The target is a STAS domain-containing protein from Methanosphaera, and the sequence used may cover just one domain. The site is a loop and its flanking helices, offering several isoleucines, a proline, an arginine and a run of glutamates. The binder is a nanobody. Nothing here is measured: all structures and changes in binding are a model's predictions.

Target sequence: MVKELEVVNIIPRILSIGEIAKELFKEINKISDNEIILNFKGVEYMCVSFAQEYGHQKKLSKKKITETNISKENENLLNLSKNLYIY

Starting nanobody: QVQLQESGGGLVQAGGSLRLSCAASEHTDSIKKTGWFRQAPGKEREFVAAIFSSNGSTYYADSVKGRFTISRDNAKRTQYLQMSSLKPEDTAVYYCAASDSYLTPYRPEYFDYWGQGTQVTVSS

Structure prediction before any mutation:
């Protein structure tokens, strides 16, 4: 089954540190559905450290994660984080 | 275990101001966010404002933006809600809350510690 989640119902609208991404995926992993649509409507800001940790957590997840309603700026940030070195 | 105690509530005329305080019983290294909720009679508890300890980011309900300011005094383990331009609709019991997580501040279920509440009454 596919489940859609509005991320601002789970995490803040200002995504200012990577730990927020860790906490987001902890909540996602509690859900039994294997396909998750993360709806980014309402996100006001995303920093590099969040984007990097998000990409890391997404790679670790066994779920199929799809993003919707991402601003072009934040989409570019997520794409850039896929190509950065991650500790 | 963190204990929270509100103070500063009372009766005020519309257009007036109040400052609510929330003191924590002990040092709070694990606390990631603190905030305020309110509950009017017969209504559900609703979000008012929050502040995150990491960078001081603040969040406000649309109904209070521009009128309320949340702040924190780390040395005193105290947070404040400065309320200005008060309206009768702001009448409620105000609760201080805190949490060990960075999850959304808009939902009361994401807060772990709660005060007992302080009454704010705004007369017309």
């Amino acid at each position: 089954m596919v489940k859609e989640l509005e991320v601002v119902n789970i995490i803040p609208r200002i995504l200012s540190i990577g730990e927020i991404a860790k906490e987001l995926f902890k909540e996602i992993n509690k859900i039994s559905d294997n396909e998750i649509i993360l709806n980014f409507k309402g996100v006001e800001y995303m920093c590099v450290s969040f984007a990097q940790e998000y990409g890391h957590q997404k790679k670790l997840s066994k779920k199929k994660i799809t993003e919707t309603n991402i601003s072009k700026e934040n989409e570019n940030l997520l794409n850039l984080s896929k190509n950065l070195y991650i500790y | 275990q963190v204990q929270l105690q509100e103070s500063g509530g009372g009766l005020v005329q519309a257009g007036g101001s109040l400052r609510l305080s929330c003191a924590a019983s002990e040092h709070t290294d694990s606390i990631k966010k603190t905030g305020w909720f309110r509950q009017a009679p017969g209504k559900e508890r609703e979000f008012v404002a929050a502040i995150f300890s990491s960078n001081g980011s603040t969040y406000y309900a649309d109904s209070v933006k521009g009128r309320f300011t949340i702040s924190r005094d780390n040395a005193k383990r105290t947070q404040y809600l400065q309320m200005s331009s008060l309206k009768p609709e702001d009448t409620a019991v105000y609760y201080c809350a805190a949490s060990d997580s960075y999850l959304t501040p808009y939902r009361p279920e994401y807060f772990d510690y709660w005060g007992q509440g302080t009454q704010v009454t705004v007369s017309s």

Numbering is sequential along each chain, not by an antibody scheme. Residues cited with numbers below 30 belong to the target, and the rest to the binder.

Candidate 1: In CDR2, Ser54 only grazes target Ser16 and Ile17. What does Ser54His do?

Result: Computed binding goes up, and this becomes the current lead. His54 hydrogen-bonds to Ser16 and packs against Ile17, probably because its longer side chain spans a gap that serine cannot.

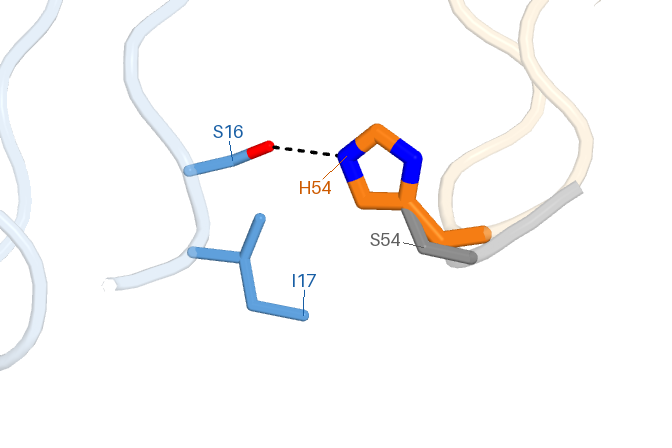
Ser54His beside target Ser16 and Ile17, with the old side chain gray, the new one orange and target residues blue. Each close-up shows one of several predicted models, with close polar atoms joined by dashes; the description keeps to bonds found in a majority of the models.

Candidate 2: Tyr59 in CDR2 hydrogen-bonds to the target's Ile14 backbone, while Tyr110 in CDR3 brushes Asn9, Ile10 and Glu27. How do Tyr59Trp and Tyr110His fare?

Result: Computed binding goes down. Trp59 lies against Pro12, Arg13 and Ile14 without the hydrogen bond, and His110 remains peripheral. The missing bond may matter, though neither swap is isolated.

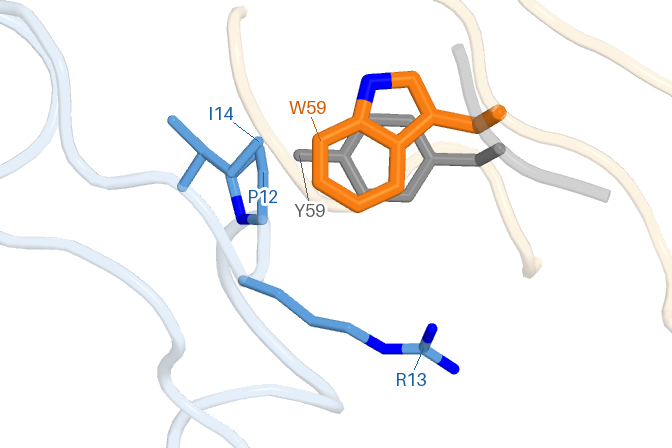
Tyr59Trp with target Pro12, Arg13 and Ile14.

Candidate 3: Phe52 in CDR2 rests on target Pro12, and Tyr59 bonds to Ile14. What follows from Phe52Leu with Tyr59Phe?

Result: Down goes computed binding, by a wide margin. Leu52 leaves Pro12, although binder Pro105 gains contact there. Phe59 packs against Pro12 and Ile14 but has no hydroxyl to bond with, and binder Asn55 loses its bond to Ser16. These losses probably add up.

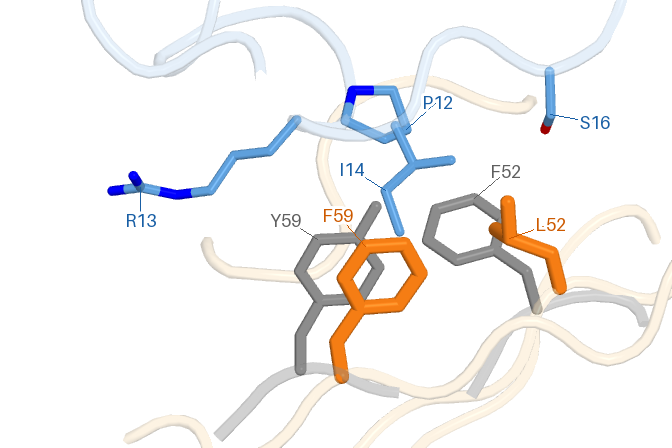
Phe52Leu and Tyr59Phe with target Pro12, Arg13, Ile14 and Ser16.

Candidate 4: In CDR3, Leu103 contacts target Ile10, Glu23 and Glu27, its backbone bonding to Glu23. Tyr106 leans on and hydrogen-bonds to Arg13. What about Leu103Ile with Tyr106Val?

Result: Computed binding drops steeply, and no reliable pose emerges. Both new side chains branch close to the backbone and might distort the loop, but there are no contacts to judge by.

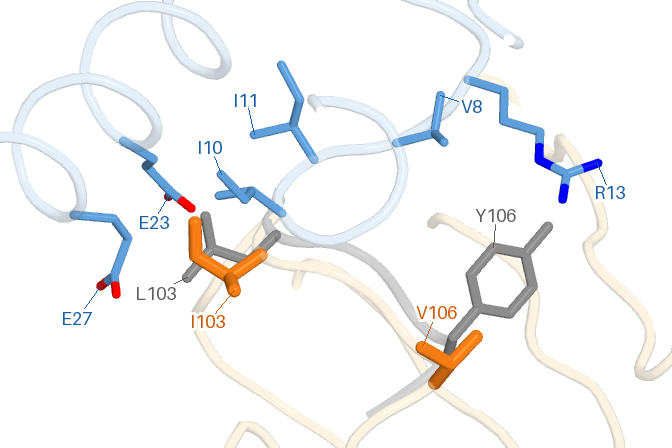
Leu103Ile and Tyr106Val with target Ile10, Arg13, Glu23 and Glu27.

Candidate 5: Asn55 in CDR2 hydrogen-bonds to target Ser16, as Tyr59 does to the Ile14 backbone. What happens with Asn55Tyr and Tyr59Arg?

Result: The pair sends computed binding down. Tyr55 packs against Ile14 and Ser16, but both bonds vanish, and Arg59 sits near the positive Arg13. Binder His54 gains packing and Thr104 gains backbone bonds, while CDR3 loses several packing contacts. Charge repulsion plausibly contributes.

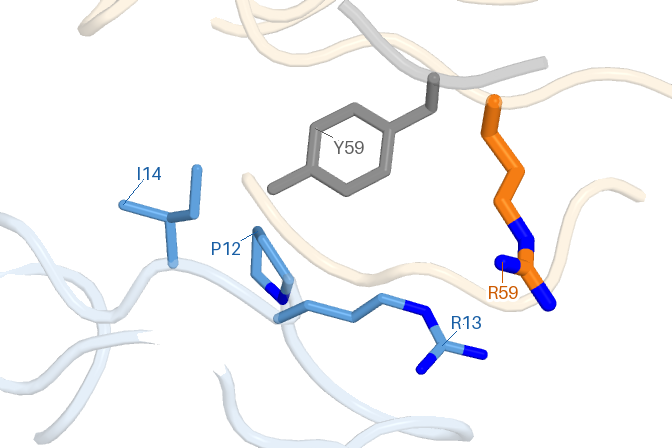
Tyr59Arg with target Pro12, Arg13 and Ile14.

Candidate 6: Leu103 sits against target Ile10, Glu23 and Glu27, while Arg107 in CDR3 scarcely reaches Asn9. Where do Leu103Met and Arg107Tyr take the design?

Result: Computed binding goes far down. Met103 keeps leucine's contacts and Tyr107 packs against and bonds to Asn9, while binder Tyr102 loses Ile17. The contacts do not explain so large a fall.

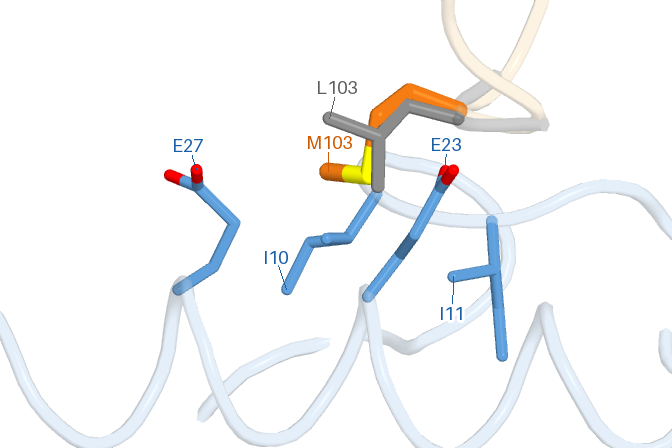
Leu103Met with target Ile10, Ile11, Glu23 and Glu27.

Candidate 7: What if that same leucine, against Ile10 and the two glutamates, changes alone, as Leu103His?

Result: There is a large drop in computed binding, with no trustworthy pose. A polar, rigid ring seems a poor substitute here. Since the isoleucine and methionine candidates also fell, leucine's shape may matter as well as its hydrophobicity.

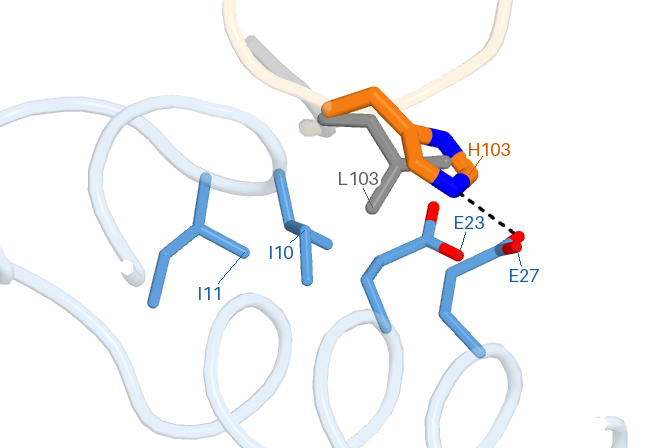
Leu103His with target Ile10, Ile11, Glu23 and Glu27.

Candidate 8: In CDR3, Tyr102 covers target Ile17, Glu19, Ile20 and Glu23. Thr104 lies along Asn9 to Ile11, bonding to the Val8 and Ile10 backbones. What do Tyr102Trp and Thr104Phe bring?

Result: Computed binding goes down sharply. Trp102 adds Pro12 and binder Ser101 bonds to Glu23, but Phe104 gives up Val8, Asn9 and Ile11 while reaching Glu27. Binder Tyr59 and Leu103 lose their hydrogen bonds, suggesting that the added bulk unsettles the wider interface.

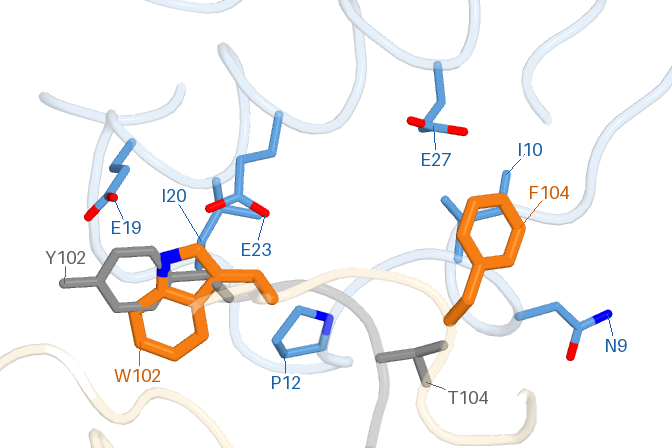
Tyr102Trp and Thr104Phe with target Asn9, Ile10, Pro12, Glu19, Ile20, Glu23 and Glu27.

Candidate 9: Ser101 in CDR3 skims target Glu23, and Thr104 bonds to Val8 and Ile10. How does Ser101Asn with Thr104Gln compare?

Result: Computed binding is down on the current lead. Asn101 adds no contact, Gln104 bonds to the backbone of Asn9 instead of Val8, and binder Tyr106 loses its packing against Arg13. The shorter threonine may fit this stretch better.

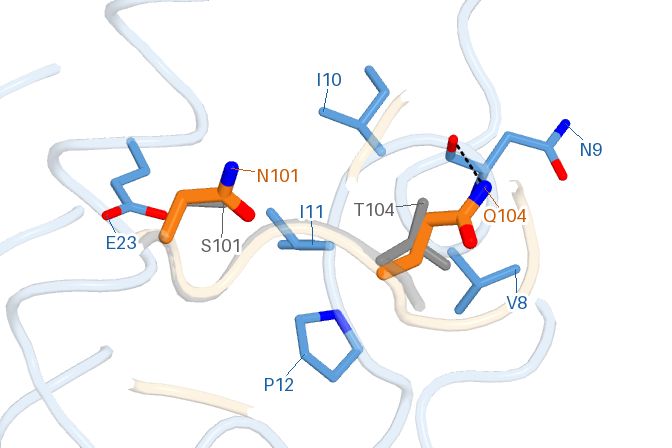
Ser101Asn and Thr104Gln with target Val8 through Pro12 and Glu23.

Candidate 10: With Phe52 on target Pro12 and Ser101 just reaching Glu23, what is the effect of Phe52Arg and Ser101Phe?

Result: Computed binding plunges, and the nanobody cannot be placed with confidence. Losing the ring over Pro12, crowding position 101, or both could be responsible.

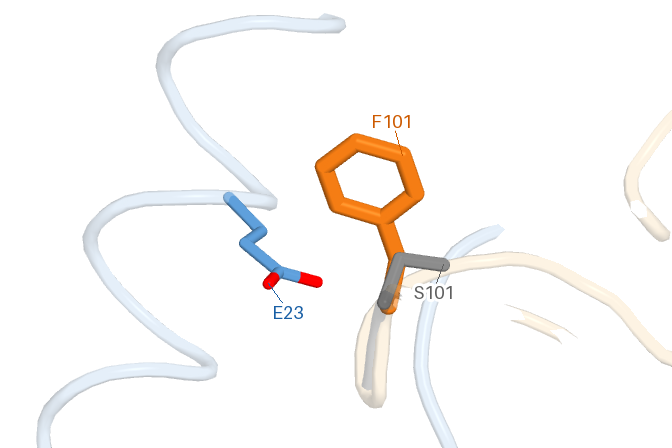
Ser101Phe near target Glu23, with the variant laid onto the earlier design's pose.

Candidate 11: What does Ser101Tyr do by itself, given serine's faint contact with target Glu23?

Result: This one swap takes computed binding far down, even though Tyr101 now packs against Glu23. The contacts offer no explanation; perhaps a large side chain here strains CDR3.

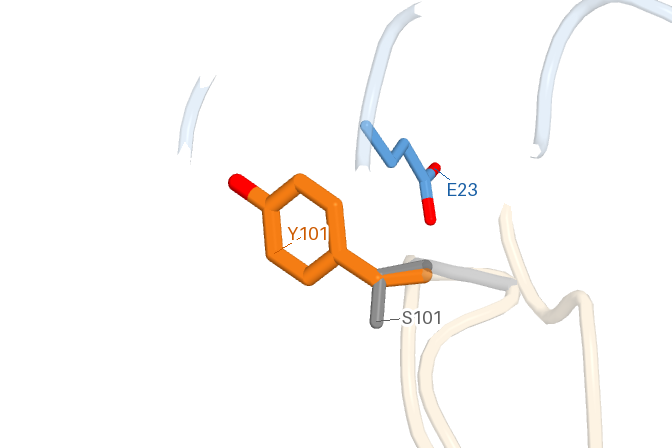
Ser101Tyr with target Glu23.

Candidate 12: Phe52 covers target Pro12, and Asp100 in CDR3 hardly meets Glu23. What comes of Phe52Tyr with Asp100Lys?

Result: Computed binding goes up, and both swaps join His54 in the current lead. Tyr52 stays on Pro12 and Lys100 still only grazes Glu23, while binder Tyr102 and Tyr106 lose packing against Ile17 and Arg13, respectively. The contacts do not account for the gain. Turning a negative charge positive near the target's glutamates may help, but neither swap is tested alone.

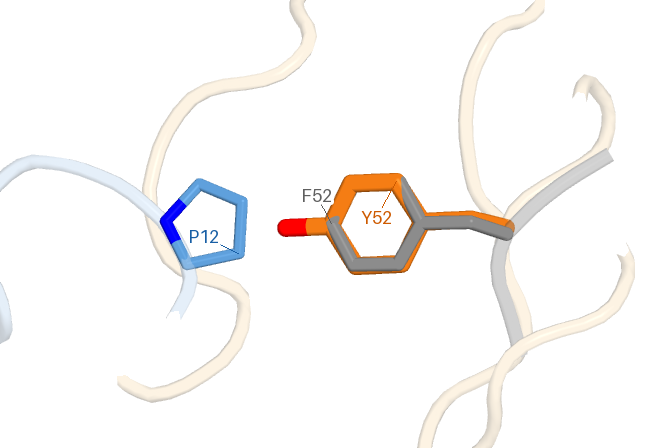
Phe52Tyr with target Pro12.

Candidate 13: His54 bonds to target Ser16 and rests on Ile17, while Ser101 brushes Glu23. What about the reversion His54Ser, together with Ser101Gly?

Result: Computed binding moves down. Ser54 makes only glancing contact, as does Gly101, and binder Tyr59 loses its packing against Arg13. This agrees with the earlier gain from histidine, though glycine's flexibility could also contribute.

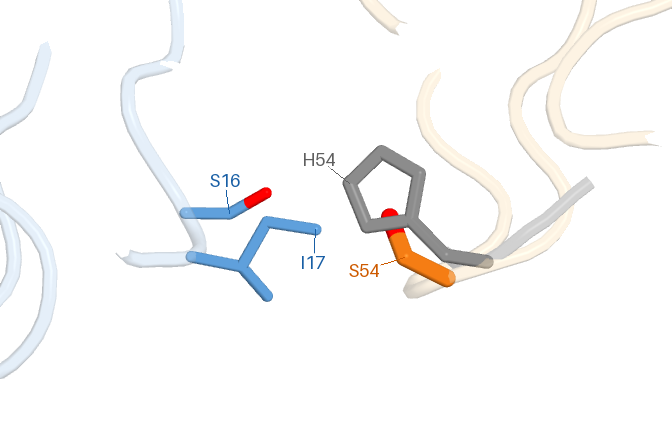
His54Ser with target Ser16 and Ile17.

Candidate 14: In the current lead, Arg107 hydrogen-bonds to the target's Asn9 backbone, and Ser101 remains at the edge of Glu23. How do Ser101Arg and Arg107Gly fare?

Result: They push computed binding a long way down. Arg101 makes no firm contact with Glu23 despite its opposite charge, Gly107 has no stable partner, and binder Thr104 loses its bond to Val8. A looser hold on the target's backbone is one likely cause.

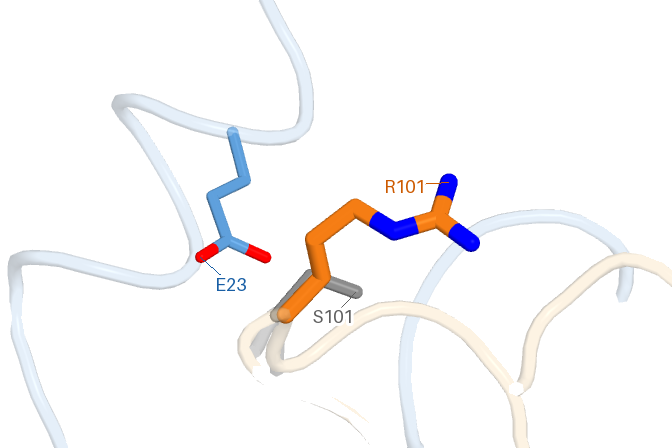
Ser101Arg with target Glu23.

Candidate 15: In CDR2, Asn55 bonds to target Ser16 and Ser57 lightly touches Ile14. What changes with Asn55Asp and Ser57Val?

Result: Up goes computed binding, and the current lead takes both swaps. Asp55 keeps the Ser16 bond, Val57 packs against Ile14, and binder Tyr102 regains Ile17. The new hydrophobic contact and a charged hydrogen-bond acceptor could each help.

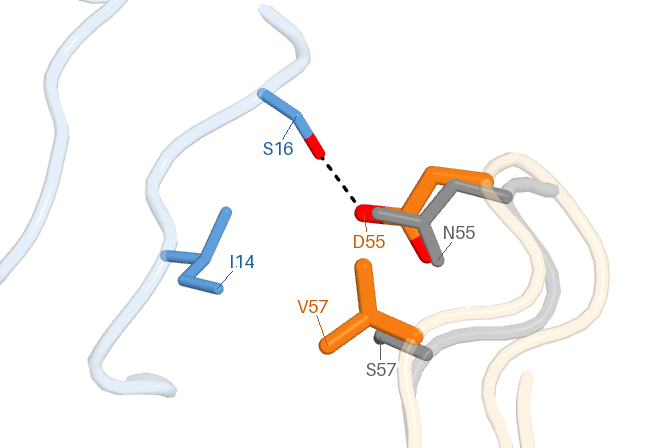
Asn55Asp and Ser57Val with target Ile14 and Ser16.

Candidate 16: Tyr59 lies against target Pro12 and Arg13 and bonds to Ile14, while Tyr110 now rests on Ile10. What do Tyr59Arg and Tyr110Glu do?

Result: Computed binding goes down heavily. Arg59 again faces the like-charged Arg13, and Glu110 makes no lasting contact. Binder Thr104, Tyr106 and Arg107 lose their bonds to Val8, Arg13 and Asn9. Repulsion and lost aromatic packing probably combine.

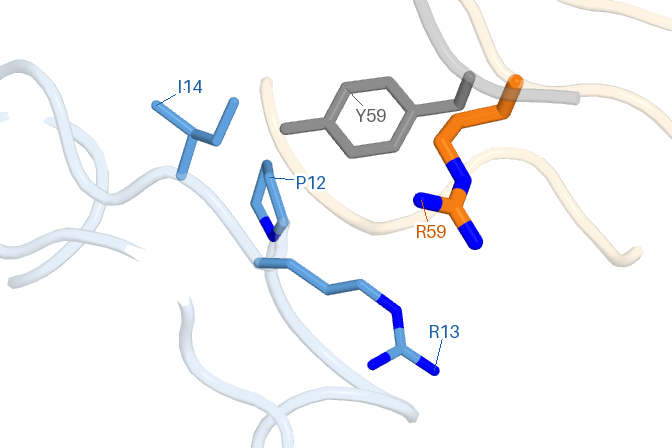
Tyr59Arg with target Pro12, Arg13 and Ile14.

The best design overall is candidate 15, carrying Phe52Tyr, Ser54His, Asn55Asp, Ser57Val and Asp100Lys. Its computed binding is far above that of the starting nanobody.

Final sequence: QVQLQESGGGLVQAGGSLRLSCAASEHTDSIKKTGWFRQAPGKEREFVAAIYSHDGVTYYADSVKGRFTISRDNAKRTQYLQMSSLKPEDTAVYYCAASKSYLTPYRPEYFDYWGQGTQVTVSS

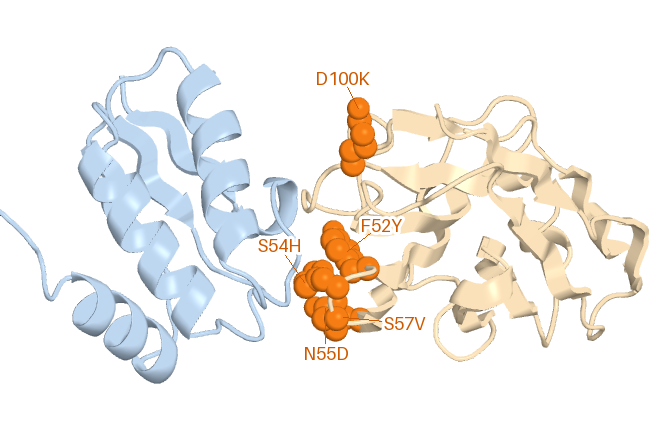
The final complex, with the target pale blue, the binder pale orange and side chains that differ from the start as orange spheres.

What does this target want from a binder? Along its loop, the predictions favor a CDR2 with an aromatic ring at 52 over Pro12, histidine at 54 reaching Ser16 and Ile17, and tyrosine at 59 bonding to the Ile14 backbone. A hydrogen-bond acceptor at 55 and a small hydrophobic side chain at 57 are favored as a pair.

Along the helices, they favor keeping Tyr102 and Leu103 for packing, Thr104 and Arg107 for bonds to the target's backbone, and Tyr106 and Tyr110 beside Arg13 and Ile10. Lys100 is favored together with Tyr52. The predictions argue against bulk at 101, replacing Leu103, a positive charge at 59 near Arg13, and trading hydrogen bonds to the target's backbone for larger side chains.